User: How can an antibody cover an exposed tryptophan on thioredoxin while also accommodating the charged and polar side chains around it?

The target sequence is MSEDITSVDDQSFNSEVISCKGFVLVDFWAEWCRPCKSLMPYIEQLARDKKGKVKVCKFNVDGETDVPSKYGIQSIPTLIIFQDGKEIARKVGIINDLSSWVNNKIS

The starting antibody Fv is VH: QVELVQSGAEVKKPGESLKISCKGSGYNFTDPTVGWVRQAPGKGLEWMGIIKIMYSFIRYSPSFQGQVTISADKSISTAYLQWSSLKASDTAMYYCATNVGKYYGLFYWGQGTLVTVSS VL: DIALTQPASVSGSPGQSITISCTGTSSLMGDDGTISWYQQHPGKAPKLMIYDVSNRPSGVSNRFSGSKSGNTASLTISGLQAEDEADYYCSSFIKSEAIMVFGGGTKLTVL

Computed backbone of the complex, before any changes:
């Protein structure tokens, strides 16, 4: 299920993502975003496969404006990889090979 | 507090074009979702569609898909509702409305724009 | 064929409680749908009275309450007052589709 994925919002983002040591992948999504929902099974698989190596978070952008504005989120899905609280990569839109992209960025 | 101010009443003839506006302002008006609601004289409320301005996301009611155009100009916090060719049956009050934060109810409503289409 | 069904009219006397029903399909009334209620006096814009089934916005009297059971939502107005005479609309916002549907409206008369 999604128990390997942490839901974050404007209030929890700093503690769950920025203050987290190591790699964090954040999936920016919304209920109305059909490509976001199509991506979710792959995000879930990644969270299982990278448990202990990459913390996987999801951020529902509906009603949360501070973090999306700070990171310039203008379309969804958007994935951002953080390392030790700093953004090191991002991918916008449809992602064809999520696992390969993440592996490339965390190696 | 959020305010939605709509453009003024319109008197038009069938076949004419029209673009009406809804300007948002106020504290914390940063990620507006603007909905459009129609009310024909003596009739109920009909949801026409929304725009999520930050994401340029537009969704129409199936009943209004292809009948109107919803758009926005983010730089002036303004949403628009537009007809290319008005019909007499377009005579109605048109409201814009928006939610607050993560809540889906329409908390703020514009004052309405009365559109009258007659020969 | 997505519709929310409300009675056309209801009536009550000052001080009584009344309930307005709103019935729809499971897609409108289930977990994906968020139910709201609006009051509209003649010549005025609608006013949000209840959101997400049972929550009152700031400034709305606690005489107004909302509930849902199965595929029917209810707006209850207790201690009915003359100014409660208005049209009332339910709505559902379907989160996954970003679509809103209004009910046909209910005229409340206070006798």
């Amino acid at each position: 299920m999604s128990e390997d994925i942490t839901s974050v919002d404007d209030q929890s983002f700093n503690s769950e993502v920025i203050s987290c040591k190591g790699f964090v992948l954040v999936d920016f999504w919304a209920e109305w975003c059909r490509p976001c929902k199509s991506l979710m099974p792959y995000i879930e698989q990644l969270a299982r496969d990278k448990k202990g190596k990459v913390k996987v978070c999801k951020f529902n952008v509906d009603g949360e404006t501070d973090v999306p504005s700070k990171y310039g989120i203008q379309s969804i899905p958007t994935l951002i990889i953080f390392q030790d609280g700093k953004e090191i990569a991002r991918k916008v839109g449809i992602i064809n090979d999520l696992s390969s992209w993440v592996n490339n960025k965390i190696s | 507090q959020v305010e939605l101010v709509q453009s003024g009443a319109e008197v038009k003839k069938p076949g004419e074009s029209l673009k009406i506006s809804c300007k948002g302002s106020g504290y914390n008006f940063t990620d507006p979702t603007v909905g459009w609601v129609r009310q024909a004289p003596g009739k109920g409320l009909e949801w026409m569609g929304i725009i999520k301005i930050m994401y340029s996301f537009i969704r129409y009611s199936p009943s209004f898909q292809g009948q109107v155009t919803i758009s926005a100009d983010k730089s002036i916090s303004t949403a628009y509702l537009q007809w290319s060719s008005l019909k007499a049956s377009d005579t109605a009050m048109y409201y814009c409305a928006t939610n607050v934060g993560k809540y889906y109810g329409l908390f703020y409503w514009g004052q309405g724009t009365l559109v009258t289409v007659s020969s | 064929d997505i519709a929310l069904t409300q009675p056309a009219s209801v009536s009550g006397s000052p001080g009584q409680s009344i309930t307005i029903s709103c019935t729809g399909t499971s897609s409108l009334m289930g977990d994906d749908g968020t139910i709201s209620w609006y009051q509209q006096h003649p010549g005025k814009a609608p006013k949000l009275m209840i959101y997400d089934v049972s929550n009152r916005p700031s400034g709305v009297s606690n005489r107004f309450s909302g509930s849902k059971s199965g595929n029917t939502a209810s707006l209850t107005i207790s201690g009915l007052q003359a100014e409660d005479e208005a049209d009332y609309y339910c709505s559902s916002f379907i989160k996954s589709e970003a679509i809103m549907v209004f009910g046909g409206g209910t005229k409340l008369t206070v006798l």

Model: It has to complement a mixed surface. The target's loops present Trp32, Val61 and Ile73 alongside acidic Glu31, Asp62 and Glu64, while its helices contribute Arg34, Thr65, Pro68 and Ser69. All structures and binding effects here are computed, and none is measured. HC and LC mark the antibody's heavy and light chains, each numbered sequentially, and residues without a chain label belong to the target.

User: HC Met54, in CDR-H2, rests against Pro68. What does HC Met54 to Arg do?

Model: It is predicted to be advantageous and is carried forward. The arginine keeps the Pro68 contact and hydrogen-bonds to Ser69, while HC Lys102 gains a salt bridge with Glu64. Arginine probably suits this spot because its stem can lie against proline while its charged tip faces a polar, broadly acidic surface.

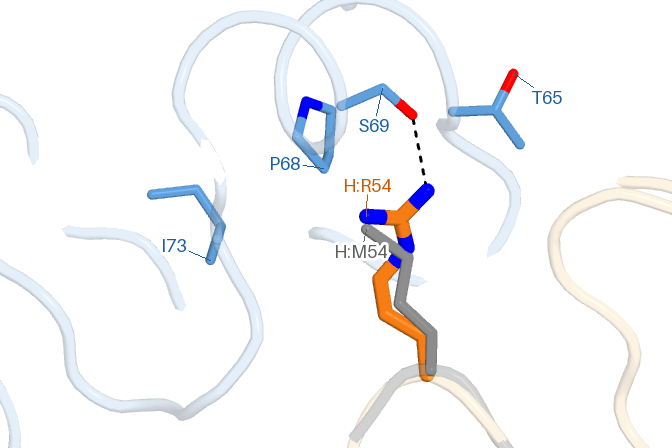
HC Met54 to Arg, with the old side chain gray, the new one orange and target residues, including Pro68 and Ser69, blue. Dashes in these pictures mark polar contacts in a single prediction; a bond that most other predictions lack is treated as absent in the text.

User: In the same loop, HC Tyr55 contacts Trp32, Val61, Ile73 and Gln74, and HC Phe57 contacts Trp32. What about HC Tyr55 to Met with HC Phe57 to Trp?

Model: The pair is predicted to be severely damaging and is dropped. Both new side chains reach the same partners, though HC Arg54 loses its hydrogen bond to Ser69. A flexible methionine may replace a flat ring poorly, or tryptophan may be too bulky; this step cannot separate the two.

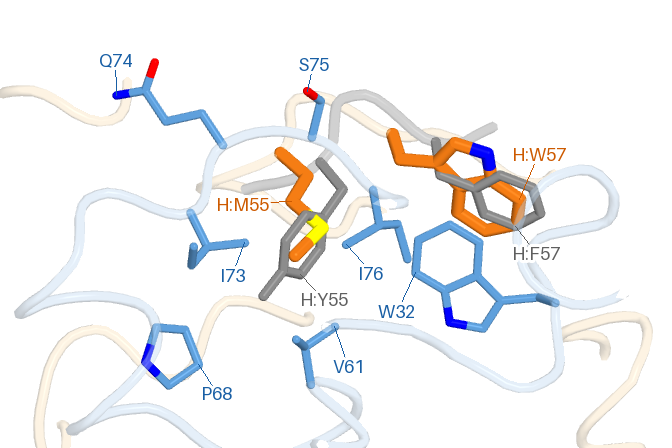
HC Tyr55 to Met and HC Phe57 to Trp, with Trp32, Val61 and Ile73.

User: Neither LC Phe93 nor LC Met100, in CDR-L3, touches the target consistently. How do LC Phe93 to Tyr and LC Met100 to Thr fare?

Model: Together they are predicted to be advantageous, and both join the best design so far. The tyrosine only grazes Trp32 and Asp62, and the threonine makes no lasting contact, so the contacts do not explain the gain.

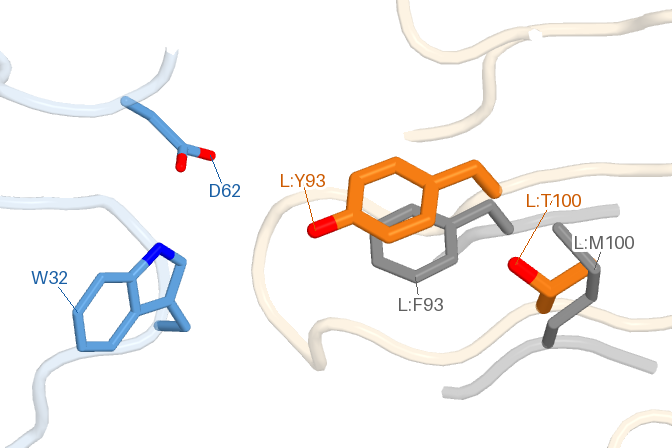
LC Phe93 to Tyr and LC Met100 to Thr, with Trp32 and Asp62.

User: HC Lys52 lies against Trp32 and forms a salt bridge with Asp62. HC Lys102, in CDR-H3, touches Gly63 and pairs with Asp9 and Glu64. What follows from HC Lys52 to Met with HC Lys102 to Tyr?

Model: This step is predicted to be highly damaging, so both lysines stay. The methionine still meets Trp32, but the tyrosine has no stable partner, and the salt bridges at both positions vanish. Lost charge pairing is the likely cause, apparently outweighing extra packing by HC Arg54 and a new hydrogen bond from LC Tyr93 to Asp62.

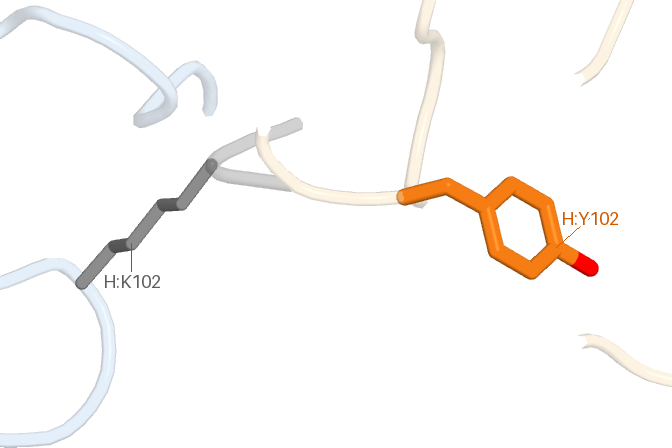
HC Lys102 to Tyr, with the old binder laid onto the new pose and no target residue near enough to draw.

User: HC Asp31, in CDR-H1, sits against Thr65, and HC Arg54 engages Pro68 and Ser69. What about HC Asp31 to Phe with HC Arg54 to Met?

Model: The combination is predicted to be damaging and is set aside. The phenylalanine merely brushes Thr65 and Ser69. The methionine retains Pro68 without the Ser69 hydrogen bond, and HC Lys102 loses its bridge to Glu64. Those lost polar contacts may account for the decline.

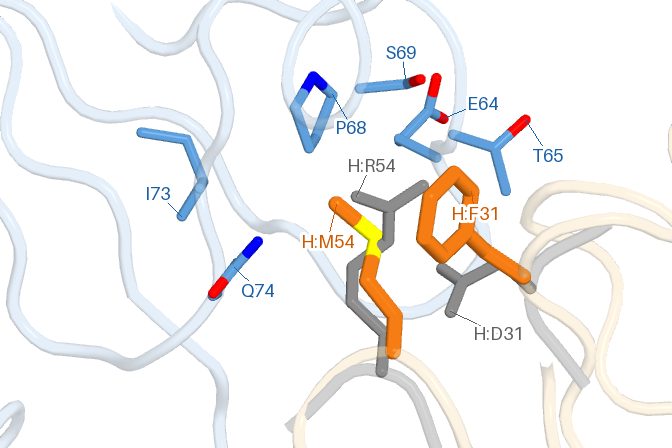
HC Arg54 to Met and HC Asp31 to Phe, with Thr65, Pro68 and Ser69.

User: HC Asp31 still touches Thr65, while HC Pro32 has no regular partner. What happens with HC Asp31 to Asn and HC Pro32 to Leu?

Model: Jointly, these substitutions are predicted to be advantageous, and both are kept. The asparagine stays on Thr65, and the leucine makes no consistent contact. HC Arg54 now rests against Ser69 without the hydrogen bond, and LC Lys95 loosens from Glu31. The contacts offer no clear explanation, although removing a negative charge near an acidic surface or reshaping the loop could help.

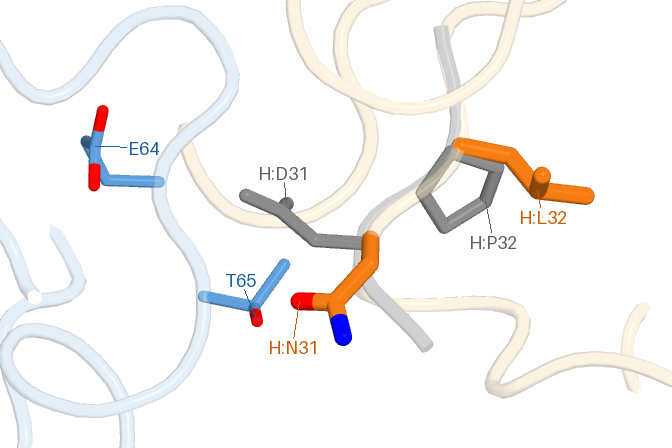
HC Asp31 to Asn and HC Pro32 to Leu, with Glu64 and Thr65.

User: With HC Asn31 on Thr65, and HC Lys102 touching Gly63 and pairing with Glu64, what do HC Asn31 to His and HC Lys102 to Tyr do?

Model: They are predicted to be strongly damaging, and neither is retained. The histidine keeps Thr65, and both it and HC Arg54 hydrogen-bond to Ser69. The tyrosine keeps Gly63 but cannot form the salt bridge. Both steps that remove this lysine fare badly, suggesting that its charge matters, though neither isolates it.

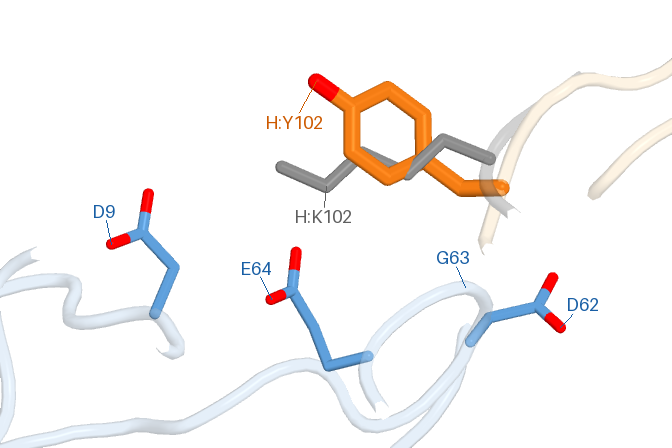
HC Lys102 to Tyr, with Asp9, Asp62, Gly63 and Glu64.

User: HC Arg59, in CDR-H2, only skims Trp32. What about HC Arg59 to Ser?

Model: It is predicted to be tolerated, with essentially no change, and the best design so far keeps arginine. The serine has no persistent contact, so that glancing touch probably contributes little.

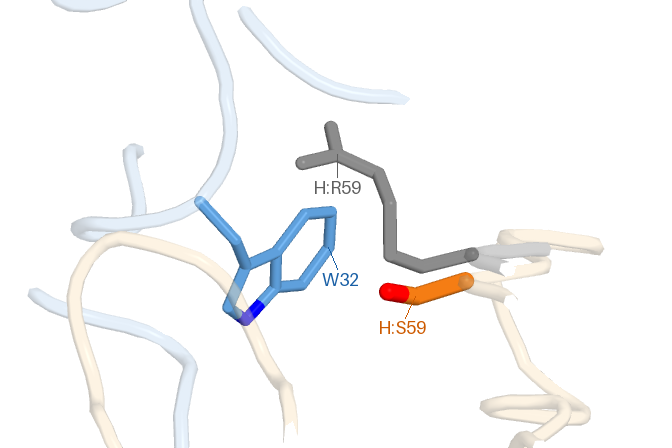
HC Arg59 to Ser, with Trp32.

User: HC Arg54 currently lies against Pro68 and Ser69. What does HC Arg54 to Met do by itself?

Model: Alone, it is predicted to be damaging, so arginine remains. Methionine touches the same residues, which suggests that arginine's advantage comes from its charge or polarity more than from one particular hydrogen bond.

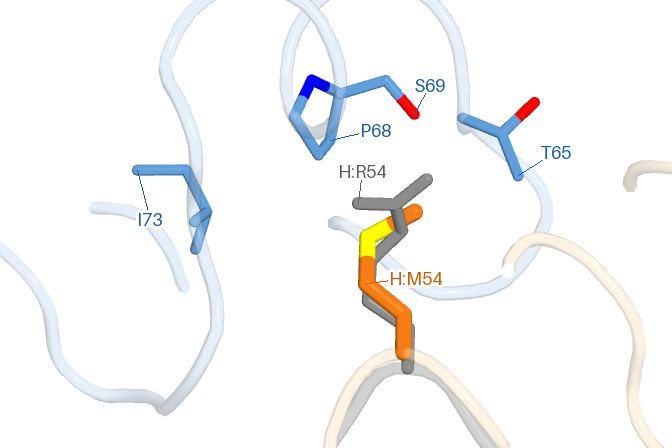
HC Arg54 to Met, with Thr65, Pro68, Ser69 and Ile73.

User: HC Phe57 and the CDR-L3 residue LC Ala98 both contact Trp32. How does HC Phe57 to Tyr with LC Ala98 to Leu turn out?

Model: That pairing is predicted to be damaging and is not adopted. Both residues still meet Trp32, the tyrosine adds a hydrogen bond to the Trp32 backbone, and HC Arg54 reaches Ile73. Extra bulk around the tryptophan, or the cost of burying a hydroxyl, may outweigh these additions.

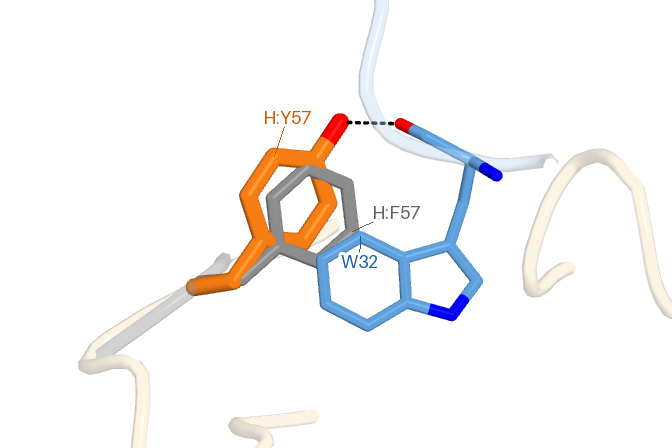
HC Phe57 to Tyr, with Trp32.

User: LC Glu97, in CDR-L3, forms a salt bridge with Arg34, while HC Phe57 leans on Trp32. What about HC Phe57 to Asn with LC Glu97 to Gly?

Model: The change is predicted to be severely damaging and is discarded. The asparagine still touches Trp32, but the glycine leaves Arg34 without its partner. Reduced aromatic surface, the missing salt bridge and a more flexible loop could each contribute.

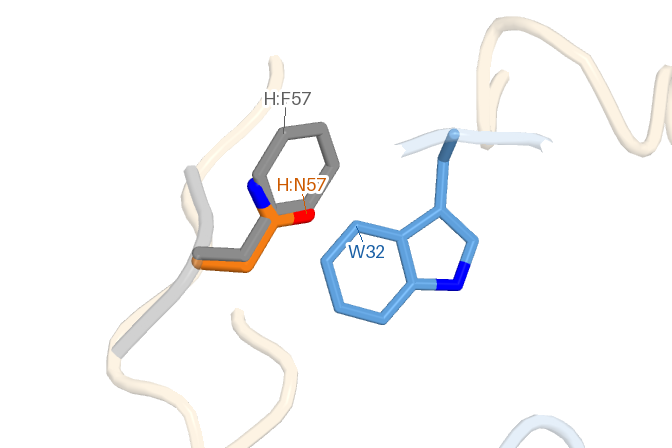
HC Phe57 to Asn, with Trp32.

User: HC Tyr55 now contacts Trp32, Val61 and the stretch from Ile73 to Ile76, with HC Phe57 also on Trp32. What comes of HC Tyr55 to Thr and HC Phe57 to Tyr?

Model: They are predicted to be highly damaging, leaving the best design so far unchanged. The modelled placement of the antibody is too uncertain for new contacts to be described. Losing the broad ring of HC Tyr55 is a plausible cause.

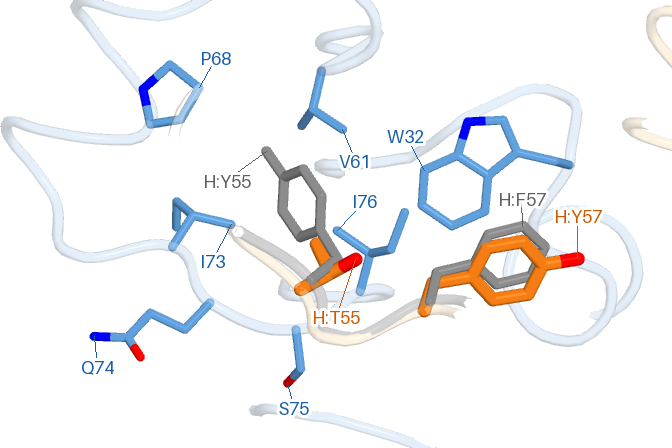
HC Tyr55 to Thr and HC Phe57 to Tyr, laid onto the earlier design's pose, with Trp32, Val61 and Ile73.

User: HC Asn31 touches Thr65, and LC Glu97 pairs with Arg34. How do HC Asn31 to Thr and LC Glu97 to Trp fare?

Model: Together they are predicted to be damaging and are left behind. The threonine keeps Thr65, and HC Arg54 trades its packing against Ser69 for a hydrogen bond. The tryptophan finds no lasting partner, so the lost Arg34 salt bridge is a likely contributor, though this step does not isolate it.

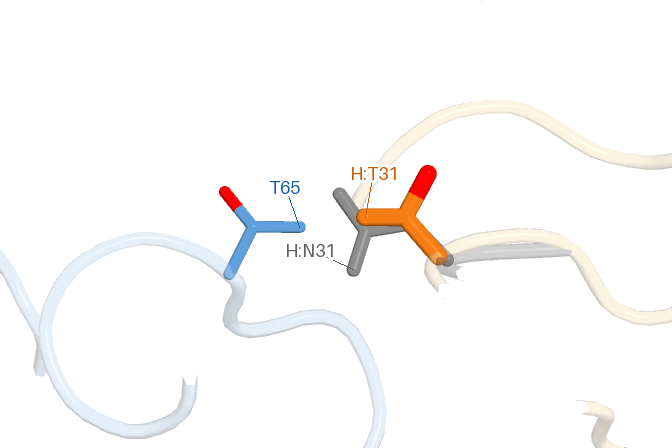
HC Asn31 to Thr, with Thr65.

User: With HC Tyr55 spanning Trp32, Val61 and Ile73 through Ile76, what does HC Tyr55 to Thr do alone?

Model: It is predicted to be severely damaging, and tyrosine stays. No reliable modelled arrangement emerges even with HC Phe57 intact, so this substitution is enough to cause a large predicted loss. Threonine is probably too short to cover the patch between Trp32 and the Ile73 loop.

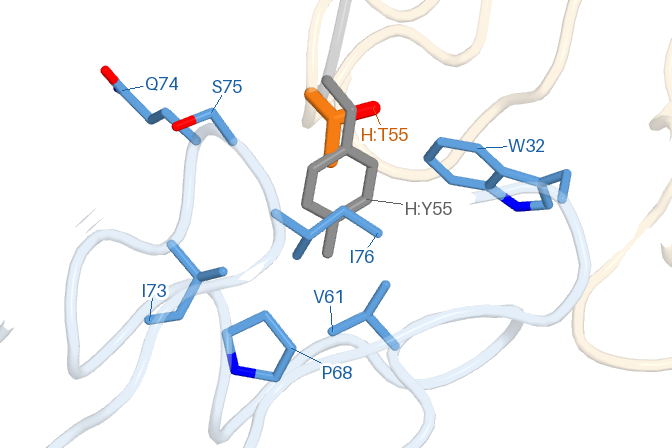
HC Tyr55 to Thr, with Trp32, Val61, Ile73 and Ile76.

User: LC Lys95, in CDR-L3, lightly brushes Glu31 and Trp32. What about LC Lys95 to Arg?

Model: The substitution is predicted to be tolerated, making no appreciable difference, and the best design so far keeps lysine. The arginine forms a salt bridge with Glu31, but the cost of shedding water and immobilizing a long side chain may cancel the benefit.

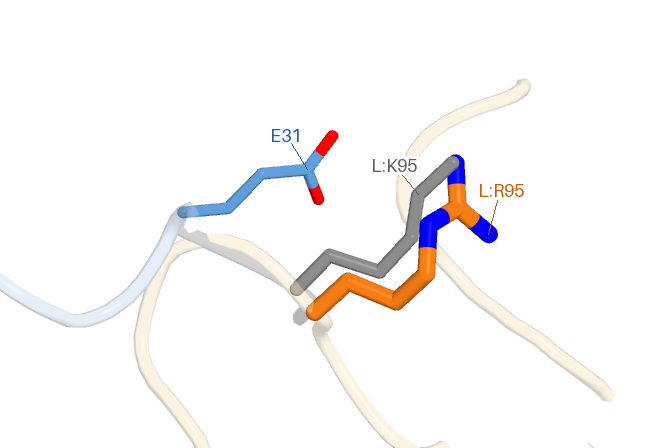
LC Lys95 to Arg, with Glu31.

User: LC Lys95 still grazes Glu31 and Trp32, and LC Glu97 still pairs with Arg34. What follows from LC Lys95 to Tyr with LC Glu97 to Trp?

Model: This combination is predicted to be strongly damaging and is dropped. The tyrosine only skims Glu31, Trp32 and Asp62, and the tryptophan makes no consistent contact, although HC Arg54 reaches Ile73. Two bulky rings apparently offer little in exchange for the Arg34 salt bridge.

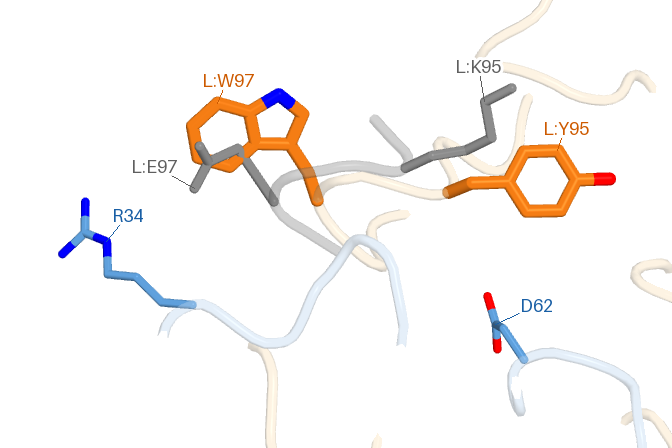
LC Lys95 to Tyr and LC Glu97 to Trp, with Arg34 and Asp62.

User: Which design ranks best overall?

Model: The one combining HC Asp31 to Asn, HC Pro32 to Leu, HC Met54 to Arg, LC Phe93 to Tyr and LC Met100 to Thr. This set is predicted to be highly advantageous relative to the start, and its interface is modelled with confidence.

Its sequence is VH: QVELVQSGAEVKKPGESLKISCKGSGYNFTNLTVGWVRQAPGKGLEWMGIIKIRYSFIRYSPSFQGQVTISADKSISTAYLQWSSLKASDTAMYYCATNVGKYYGLFYWGQGTLVTVSS VL: DIALTQPASVSGSPGQSITISCTGTSSLMGDDGTISWYQQHPGKAPKLMIYDVSNRPSGVSNRFSGSKSGNTASLTISGLQAEDEADYYCSSYIKSEAITVFGGGTKLTVL

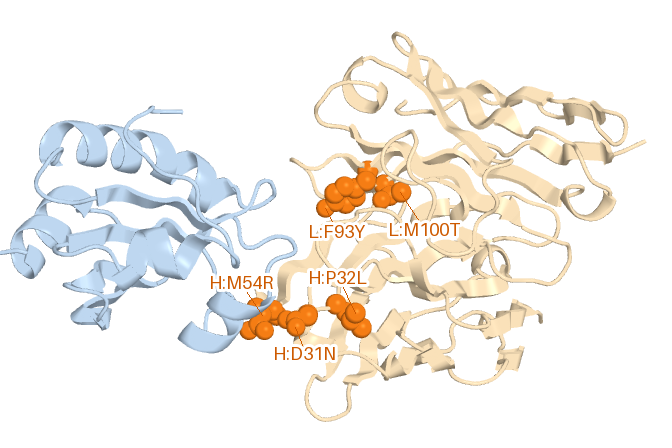
The whole final complex, with the target pale blue, the antibody pale orange and side chains that differ from the start as orange spheres.

User: What does this target want from a binder?

Model: The predictions favor a snug aromatic center ringed by complementary charges. Single substitutions give the clearest support to HC Tyr55, whose ring spans Trp32, Val61 and the Ile73 loop, and to HC Arg54, a long, positive side chain against Pro68 and Ser69.

Paired substitutions suggest the rest: HC Phe57 and a small LC Ala98 around Trp32, positive HC Lys52 and HC Lys102 opposite Asp62 and Glu64, negative LC Glu97 opposite Arg34, and a compact, neutral HC Asn31 on Thr65. HC Tyr104 also hydrogen-bonds to Asp62, but its importance is untested.

The predictions argue against shrinking HC Tyr55, crowding Trp32 with larger side chains, or trading the established salt bridges for uncharged residues.